The target was a DUF1851 domain-containing protein from Janthinobacterium, with this sequence: MYRLLLQSTAVSQAMGRWANFVGEFDEVFGYSYLRDVFLRNPSGGQCAVLFTVNPEIVPLGMNSITAFIESFLTHPETKRLILKEEKVVEIETRLGALDNGEIFIPVPFPFMGGDSSVASYKKGNFFTYVELVGGLQDIEPSGAVGT

The starting design was a 94-residue minibinder: NVISDEEIDRLIERLAAAAESPAELHAALARLGLAVALGQEEVELEGFSPELQRVVAEVFAELRERARSLSPDEQRRQRQLVAERFFRYIHENP

Computed backbone of the complex, before any changes:
């Protein structure tokens, strides 16, 4: 229900609009099939989840990607509530498997009145999606708010 | 006042006292932590023992009541602190 990047990338590089929002959690190492981003602070290894709809960054108490996988991503409650395992299976049955860099995107977006039904989903590019929804939710680029 | 680490630890202690097993405690912490982090208005109680259901509901209600007196930035910080500490507990107490 998620993909880990073969090589991590910087938020400032791949998701630049979000750089100020995520602060120290500048390393993107994965993402969920539905829209959330897995981040790490390079300076201590602490992991966080960026929720891209109704935006929030949530640091977690794991200081390595291995601990994050073992204690968060594989936890049954995370699979149910964050990764939405049952819904993703239904969407995959309808649309087929994702290629690298793809996610399932509800059209219209929930914050624009979409119902997020299984039938509303399409495939799209992860990095294009996160930039677009950041802009639509007024996530401001670093320095834009009078720094 | 944003919730302190000591106050969060007391919430964990109350949940631990009500849970029938370490696995049940971890499920409650994960569900509460995610409900709080996502700003949900309700928390699911299904699947927990009756005493744990009661304490989960009480803890969630107390966190929501506490948040009502906070600014938006403080509310965000509180959600982050609670989720972070609950998942740290899960990780550190396998």
């Amino acid at each position: 229900m998620y993909r880990l990047l073969l090589q991590s990338t910087a938020v400032s590089q791949a998701m630049g609009r979000w750089a100020n929002f995520v602060g120290e959690f500048d390393e993107v190492f994965g993402y969920s099939y539905l829209r959330d981003v897995f981040l790490r602070n390079p300076s201590g290894g602490q992991c966080a989840v960026l929720f891209t709809v109704n935006p929030e960054i949530v640091p977690l108490g794991m200081n390595s990607i291995t601990a994050f996988i073992e204690s968060f991503l594989t936890h049954p409650e995370t699979k149910r509530l964050i990764l939405k395992e049952e819904k993703v299976v239904e969407i995959e049955t309808r649309l087929g498997a994702l290629d690298n860099g793809e996610i399932f995107i509800p059209v219209p977006f929930p914050f624009m009145g979409g119902d997020s039904s299984v039938a509303s989903y399409k495939k799209g590019n992860f990095f294009t999606y996160v930039e677009l929804v950041g802009g639509l939710q007024d996530i401001e680029p670093s320095g834009a708010v009078g720094t | 006042n944003v919730i302190s680490d000591e106050e969060i630890d007391r919430l964990i202690e109350r949940l631990a006292a009500a849970a029938e097993s370490p696995a049940e405690l971890h499920a409650a912490l994960a569900r509460l932590g995610l409900a709080v982090a996502l700003g949900q208005e309700e928390v699911e109680l299904e699947g927990f023992s009756p005493e744990l259901q009661r304490v989960v509901a009480e803890v969630f209600a107390e966190l929501r009541e506490r948040a009502r007196s906070l600014s938006p930035d403080e509310q965000r910080r509180q959600r982050q602190l609670v989720a972070e500490r609950f998942f740290r507990y899960i990780h550190e107490n396998p």

The target site combined a strand and loop stretch from Phe51 to Met62 with helical residues including Ser71, Phe72, Leu81 and Ile82. Charged Glu56, Glu77 and Arg80 accompanied its nonpolar side chains, and the binder faced it mainly with helices 2 and 4. All structures and changes in binding described here were computed, not measured.

The first step was p.Leu38Gln, in helix 2, where leucine packed on target Phe51 and Ile82. Introduced into the binder, it improved the predicted affinity and was kept. Gln38 retained only the Phe51 contact, and binder Gln80 lost a hydrogen bond to target Glu56, so the contacts did not explain the gain.

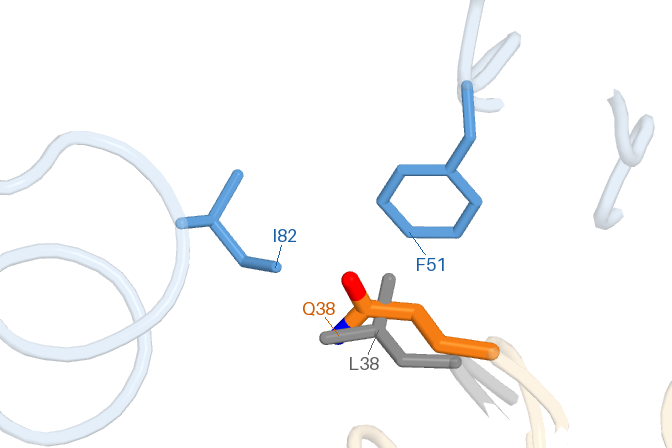
Binder p.Leu38Gln beside target Phe51 and Ile82, with the old side chain gray, the new one orange and target residues blue. Throughout, dashed lines are the polar contacts of just the one model drawn; the text goes by what most predictions agree on, which may be fewer bonds.

Next came p.Gly39Arg/p.Ala83Pro. Loop residue Gly39 had no steady contact, and Ala83 in helix 4 grazed target Val58 and Leu60. Under these changes, modelled binding was better, and both were carried forward. Arg39 hydrogen-bonded to the target backbone at Asn54 and Pro55 and formed a salt bridge with Glu56, while Pro83 packed on Val58. Either could have helped, although proline usually strains a helix.

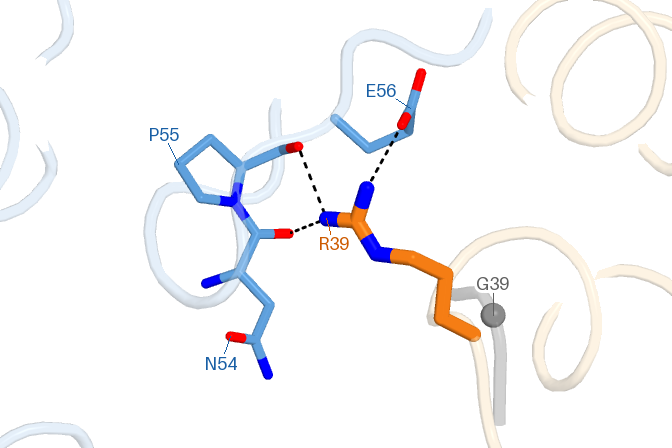
Binder p.Gly39Arg with target Asn54, Pro55 and Glu56.

In p.Ala27Gly/p.Arg31Gln/p.His91Phe, Ala27 had brushed target His75 and Glu77, and Arg31 had paired with Glu77. His91 had packed on target Met62, Ala67 and Ser71, hydrogen-bonding to the serine. Binding was expected to fall far below that of the best design so far. The pose shifted, Gln31 offered no salt bridge, and Phe91 packed without a hydrogen bond. Losing both polar links plausibly loosened the fit.

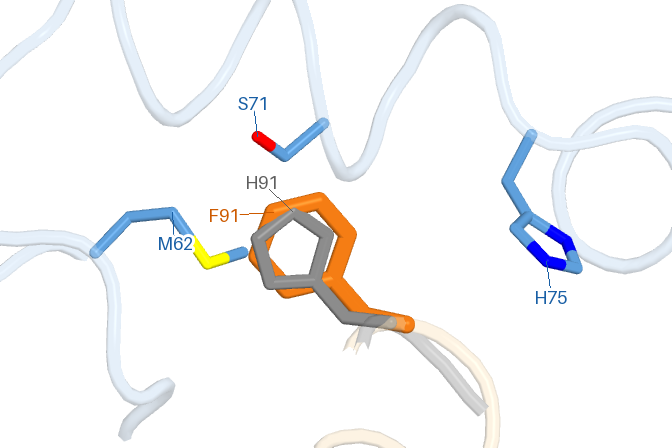
Binder p.His91Phe with target Met62, Ser71 and His75, the old binder overlaid on the new pose.

The step p.Glu44Met/p.Phe87Lys replaced a loop glutamate paired with target Arg80 and a helix 4 ring resting on target Leu60, Met62 and Phe72. This binder was predicted to bind far more weakly. No reliable pose emerged. Putting a charge into a nonpolar patch was a likely cost, though the salt bridge was removed too.

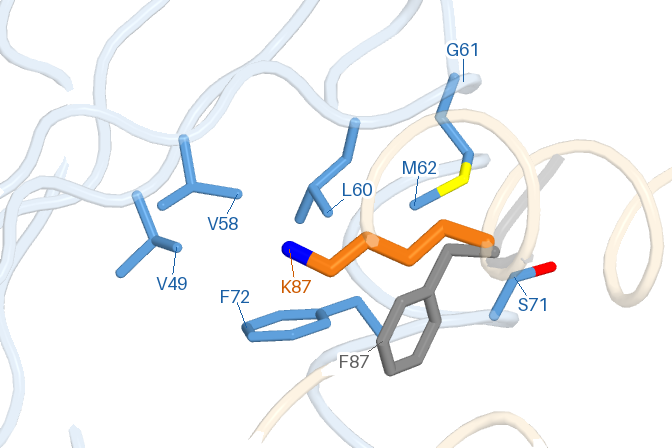
Binder p.Phe87Lys overlaid on the earlier pose, near target Leu60, Met62 and Phe72.

On its own, p.Phe87Leu replaced that same ring on target Leu60, Met62 and Phe72. It severely compromised the computed affinity. Leu87 reached only Leu60, and binder Leu34 and Ala37 also lost contacts. Hydrophobicity alone was apparently insufficient, since the smaller side chain could not span the patch.

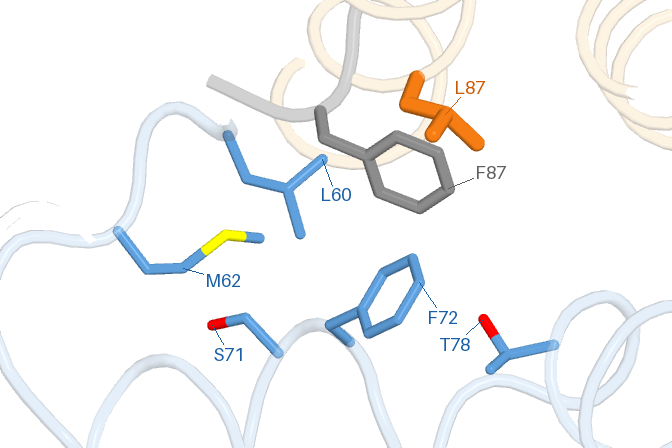
Binder p.Phe87Leu with target Leu60, Met62 and Phe72.

With p.Arg39Gly/p.His91Ala, the binder exchanged the arginine lying along target Asn54 to Glu56 and the histidine bonded to target Ser71. Predicted binding was worse. Gly39 made no lasting contact and Ala91 touched only Met62. Both losses probably mattered, but their shares could not be separated.

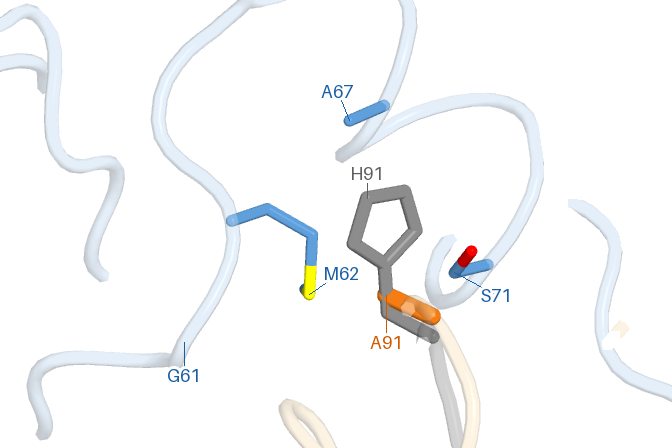
Binder p.His91Ala with target Gly61, Met62, Ala67 and Ser71.

Before p.Ala30Tyr/p.Arg76Tyr, Ala30 in helix 2 touched target Glu77, while Arg76 in helix 4 packed on target Phe21 and paired with Glu56. Binding of the variant was expected to decrease. Tyr30 packed widely, from target Phe72 to Ile82, and hydrogen-bonded to Thr78, but Tyr76 hardly reached its neighbors. The added contacts may have been outweighed by the loss of the arginine.

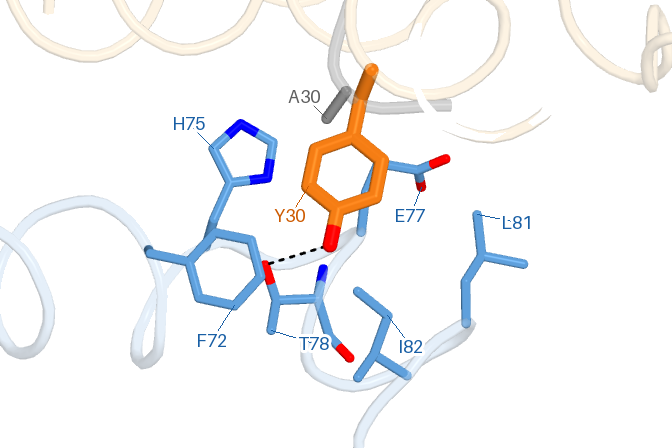
Binder p.Ala30Tyr with target Phe72, Glu77, Thr78, Leu81 and Ile82.

The changes p.Glu84Ala/p.Phe87Tyr/p.Ile90Leu all lay in helix 4. Glu84 had hydrogen-bonded to target Gln46 and packed on Pro59 and Leu60, Phe87 had covered the Leu60 patch, and Ile90 had skimmed Ser71 and His75. The model had this binder binding far more weakly. Leu90 packed on His75, but Ala84 lost the hydrogen bond and Tyr87 missed Met62. A hydroxyl may suit this nonpolar patch poorly, though it was never tested alone.

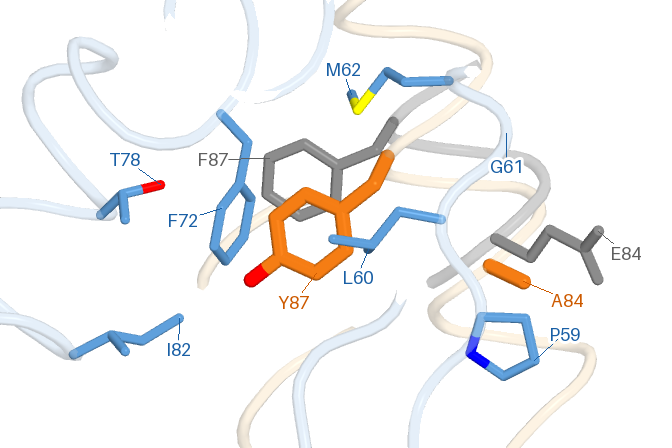
Binder p.Glu84Ala/p.Phe87Tyr with target Pro59, Leu60, Met62 and Phe72.

In p.Asn1Met/p.Gly33Ala/p.Phe87Trp, only Phe87 had steady partners, namely target Leu60, Met62 and Phe72. Together the changes improved the predicted affinity, and all were kept. Trp87 held those partners and added His75, suggesting that the larger ring filled the patch better. Met1 and Ala33 made no steady contact, although alanine may have steadied helix 2. Binder Gln38 gained hydrogen bonds to target Asn54, while Arg39 lost its salt bridge.

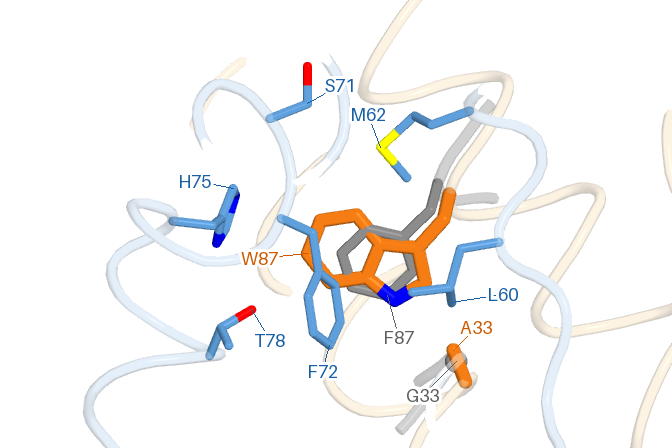
Binder p.Gly33Ala/p.Phe87Trp with target Leu60, Met62, Phe72 and His75.

The step p.Arg31His/p.Leu34Trp altered helix 2, where Arg31 paired with target Glu77 and Leu34 nestled against target Phe51, Leu81 and Ile82. Under these changes, computed binding was much worse. The binder could not be placed with confidence. Tryptophan may have been too bulky here, and histidine was a poor substitute for arginine's long, charged side chain.

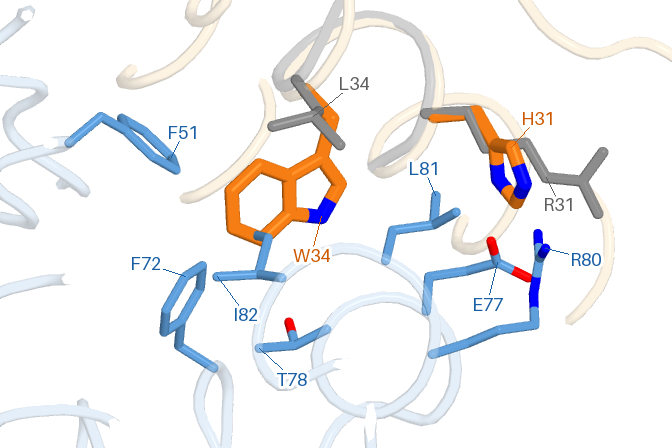
Binder p.Arg31His/p.Leu34Trp overlaid on the earlier pose, near target Phe51, Glu77, Leu81 and Ile82.

For p.Glu20Arg/p.Pro83Val/p.His91Arg, loop residue Glu20 had no regular partner, Pro83 lay on target Val58, and His91 sat against target Met62, Ala67 and Ser71. Binding was expected to drop sharply. Val83 still packed on Val58. Arg91 bonded to the target backbone at Gly61 but gave up Met62, Ala67 and the Ser71 hydrogen bond, making it the likeliest cause.

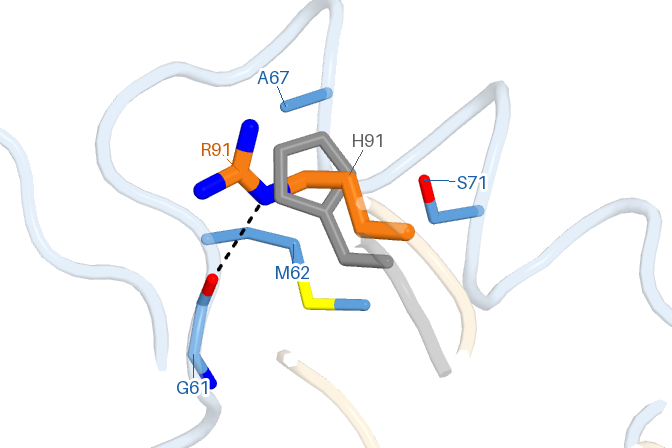
Binder p.His91Arg with target Gly61, Met62, Ala67 and Ser71.

In p.Ala37Ser/p.Arg79Glu/p.Glu84Met, Ala37 had lightly touched target Phe51, Glu56 and Val58, Arg79 had paired with Glu56, and Glu84 had contacted Gln46 and Pro59. This binder was predicted to bind about as strongly as the best design so far, which stayed in place. Ser37 changed little, Glu79 put a like charge near Glu56, and Met84 packed on Pro59, Leu60 and Gly61. Either the lost polar links mattered little or the new packing offset them.

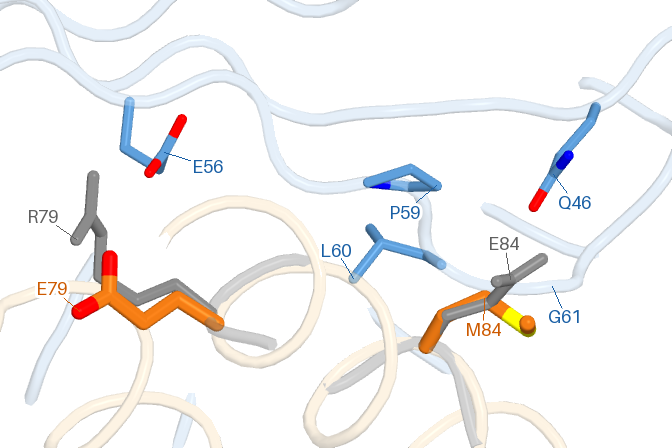
Binder p.Arg79Glu/p.Glu84Met with target Gln46, Glu56, Pro59, Leu60 and Gly61.

The single change p.Arg76Ile replaced a side chain that paired with target Glu56, packed on Phe21 and hydrogen-bonded to its backbone. The modelled affinity was badly compromised. No dependable pose was found. Like tyrosine earlier, isoleucine lacked the positive charge and flexible reach that probably let arginine link those two residues.

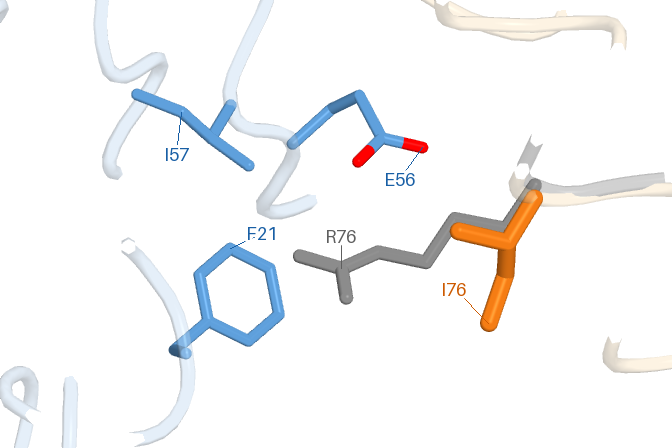
Binder p.Arg76Ile overlaid on the earlier pose, near target Phe21, Glu56 and Ile57.

Before p.Leu34Glu/p.Glu44His/p.Gln80Arg, Leu34 packed on target Phe51, Leu81 and Ile82, and Glu44 paired with target Arg80. Binder Gln80 touched target Pro59 and bonded to the Ile57 backbone. Under these changes, predicted binding was worse. Glu34 lost Phe51 and brought charge to a nonpolar surface, while His44 made no salt bridge. The binder's new Arg80 paired with target Glu56, but binder Arg76 lost both Glu56 and Phe21, hinting that the arginines competed.

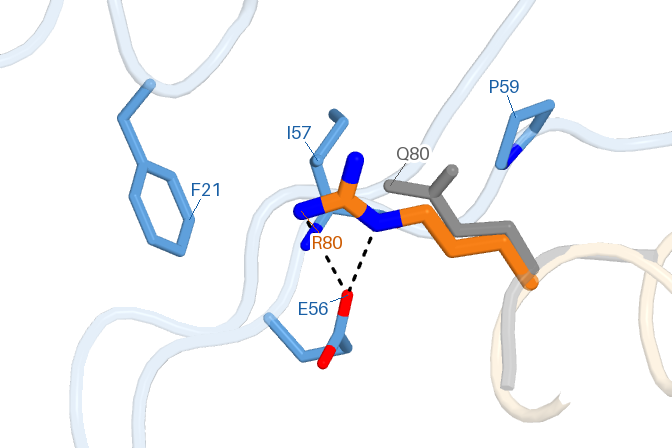
Binder p.Gln80Arg with target Phe21, Glu56, Ile57 and Pro59.

The step p.Ala37Val/p.Ile90Leu/p.His91Tyr changed Ala37, just touching target Phe51, Glu56 and Val58, Ile90, just touching target His75, and His91, bonded to target Ser71. Binding was expected to decrease greatly. All three packed on the target, and Tyr91 hydrogen-bonded to Thr78 in place of Ser71. However, binder Ala27 and Arg31 lost target Glu77, so the added bulk may have pried helix 2 away.

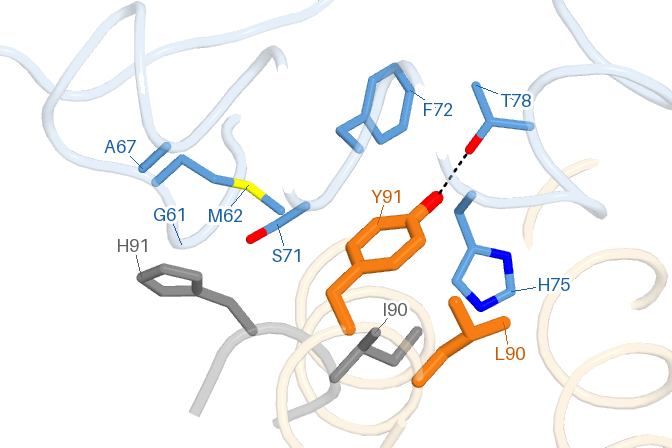
Binder p.Ile90Leu/p.His91Tyr with target Met62, Ser71, Phe72, His75 and Thr78.

With p.Trp87Phe, the ring covering target Leu60, Met62, Phe72 and His75 returned to its starting identity. This binder was predicted to bind more weakly. Phe87 kept all those partners except His75. Made alone, the reversal showed that tryptophan itself contributed to the earlier predicted gain, probably through its broader surface.

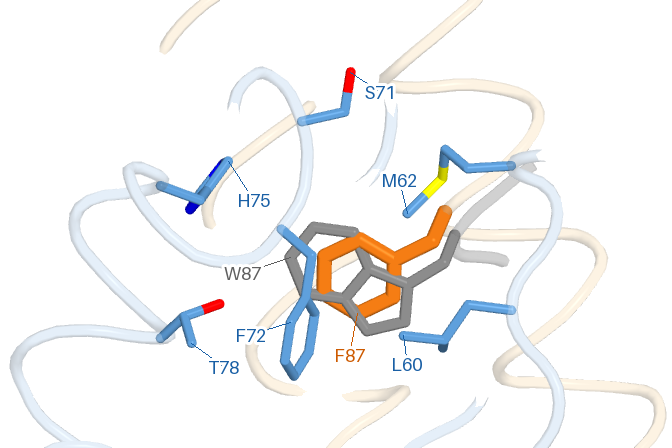
Binder p.Trp87Phe with target Leu60, Met62, Phe72 and His75.

The best design overall carried p.Asn1Met/p.Gly33Ala/p.Leu38Gln/p.Gly39Arg/p.Ala83Pro/p.Phe87Trp. It had a confidently modelled interface and was predicted to bind far better than the starting design.

Its sequence was: MVISDEEIDRLIERLAAAAESPAELHAALARLALAVAQRQEEVELEGFSPELQRVVAEVFAELRERARSLSPDEQRRQRQLVPERFWRYIHENP

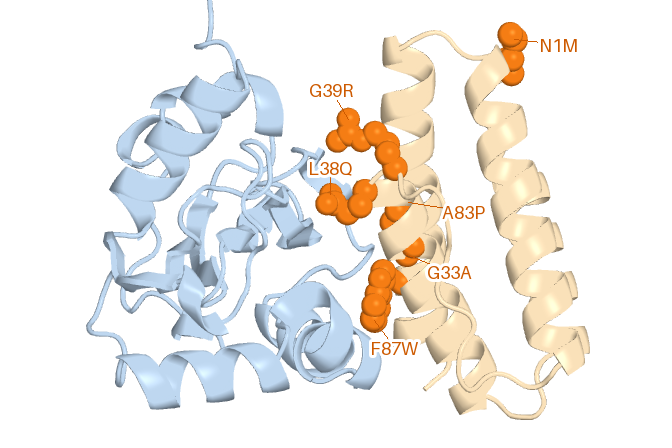
The final complex, with the target pale blue, the binder pale orange and side chains differing from the start as orange spheres.

Against this target, the predictions most clearly favored two binder residues, each supported by single changes. Position 87 wanted a broad ring over target Leu60, Met62, Phe72 and His75, with tryptophan ahead of phenylalanine and leucine far behind. Position 76 wanted arginine between target Phe21 and Glu56. Glutamine also outperformed leucine at binder position 38, beside target Phe51 and Asn54.

Evidence from combined changes was less certain. It favored binder His91 on target Ser71, Leu34 against Phe51, Leu81 and Ile82, and Arg39 along the Asn54 and Pro55 backbone, along with the salt bridges from binder Arg31 and Glu44 to target Glu77 and Arg80. Binder positions 37, 79 and 84 tolerated one joint replacement. The predictions argued against charge on the nonpolar patches, bulkier side chains at 34 or 91, and extra contacts gained at the expense of Arg76 or Arg31.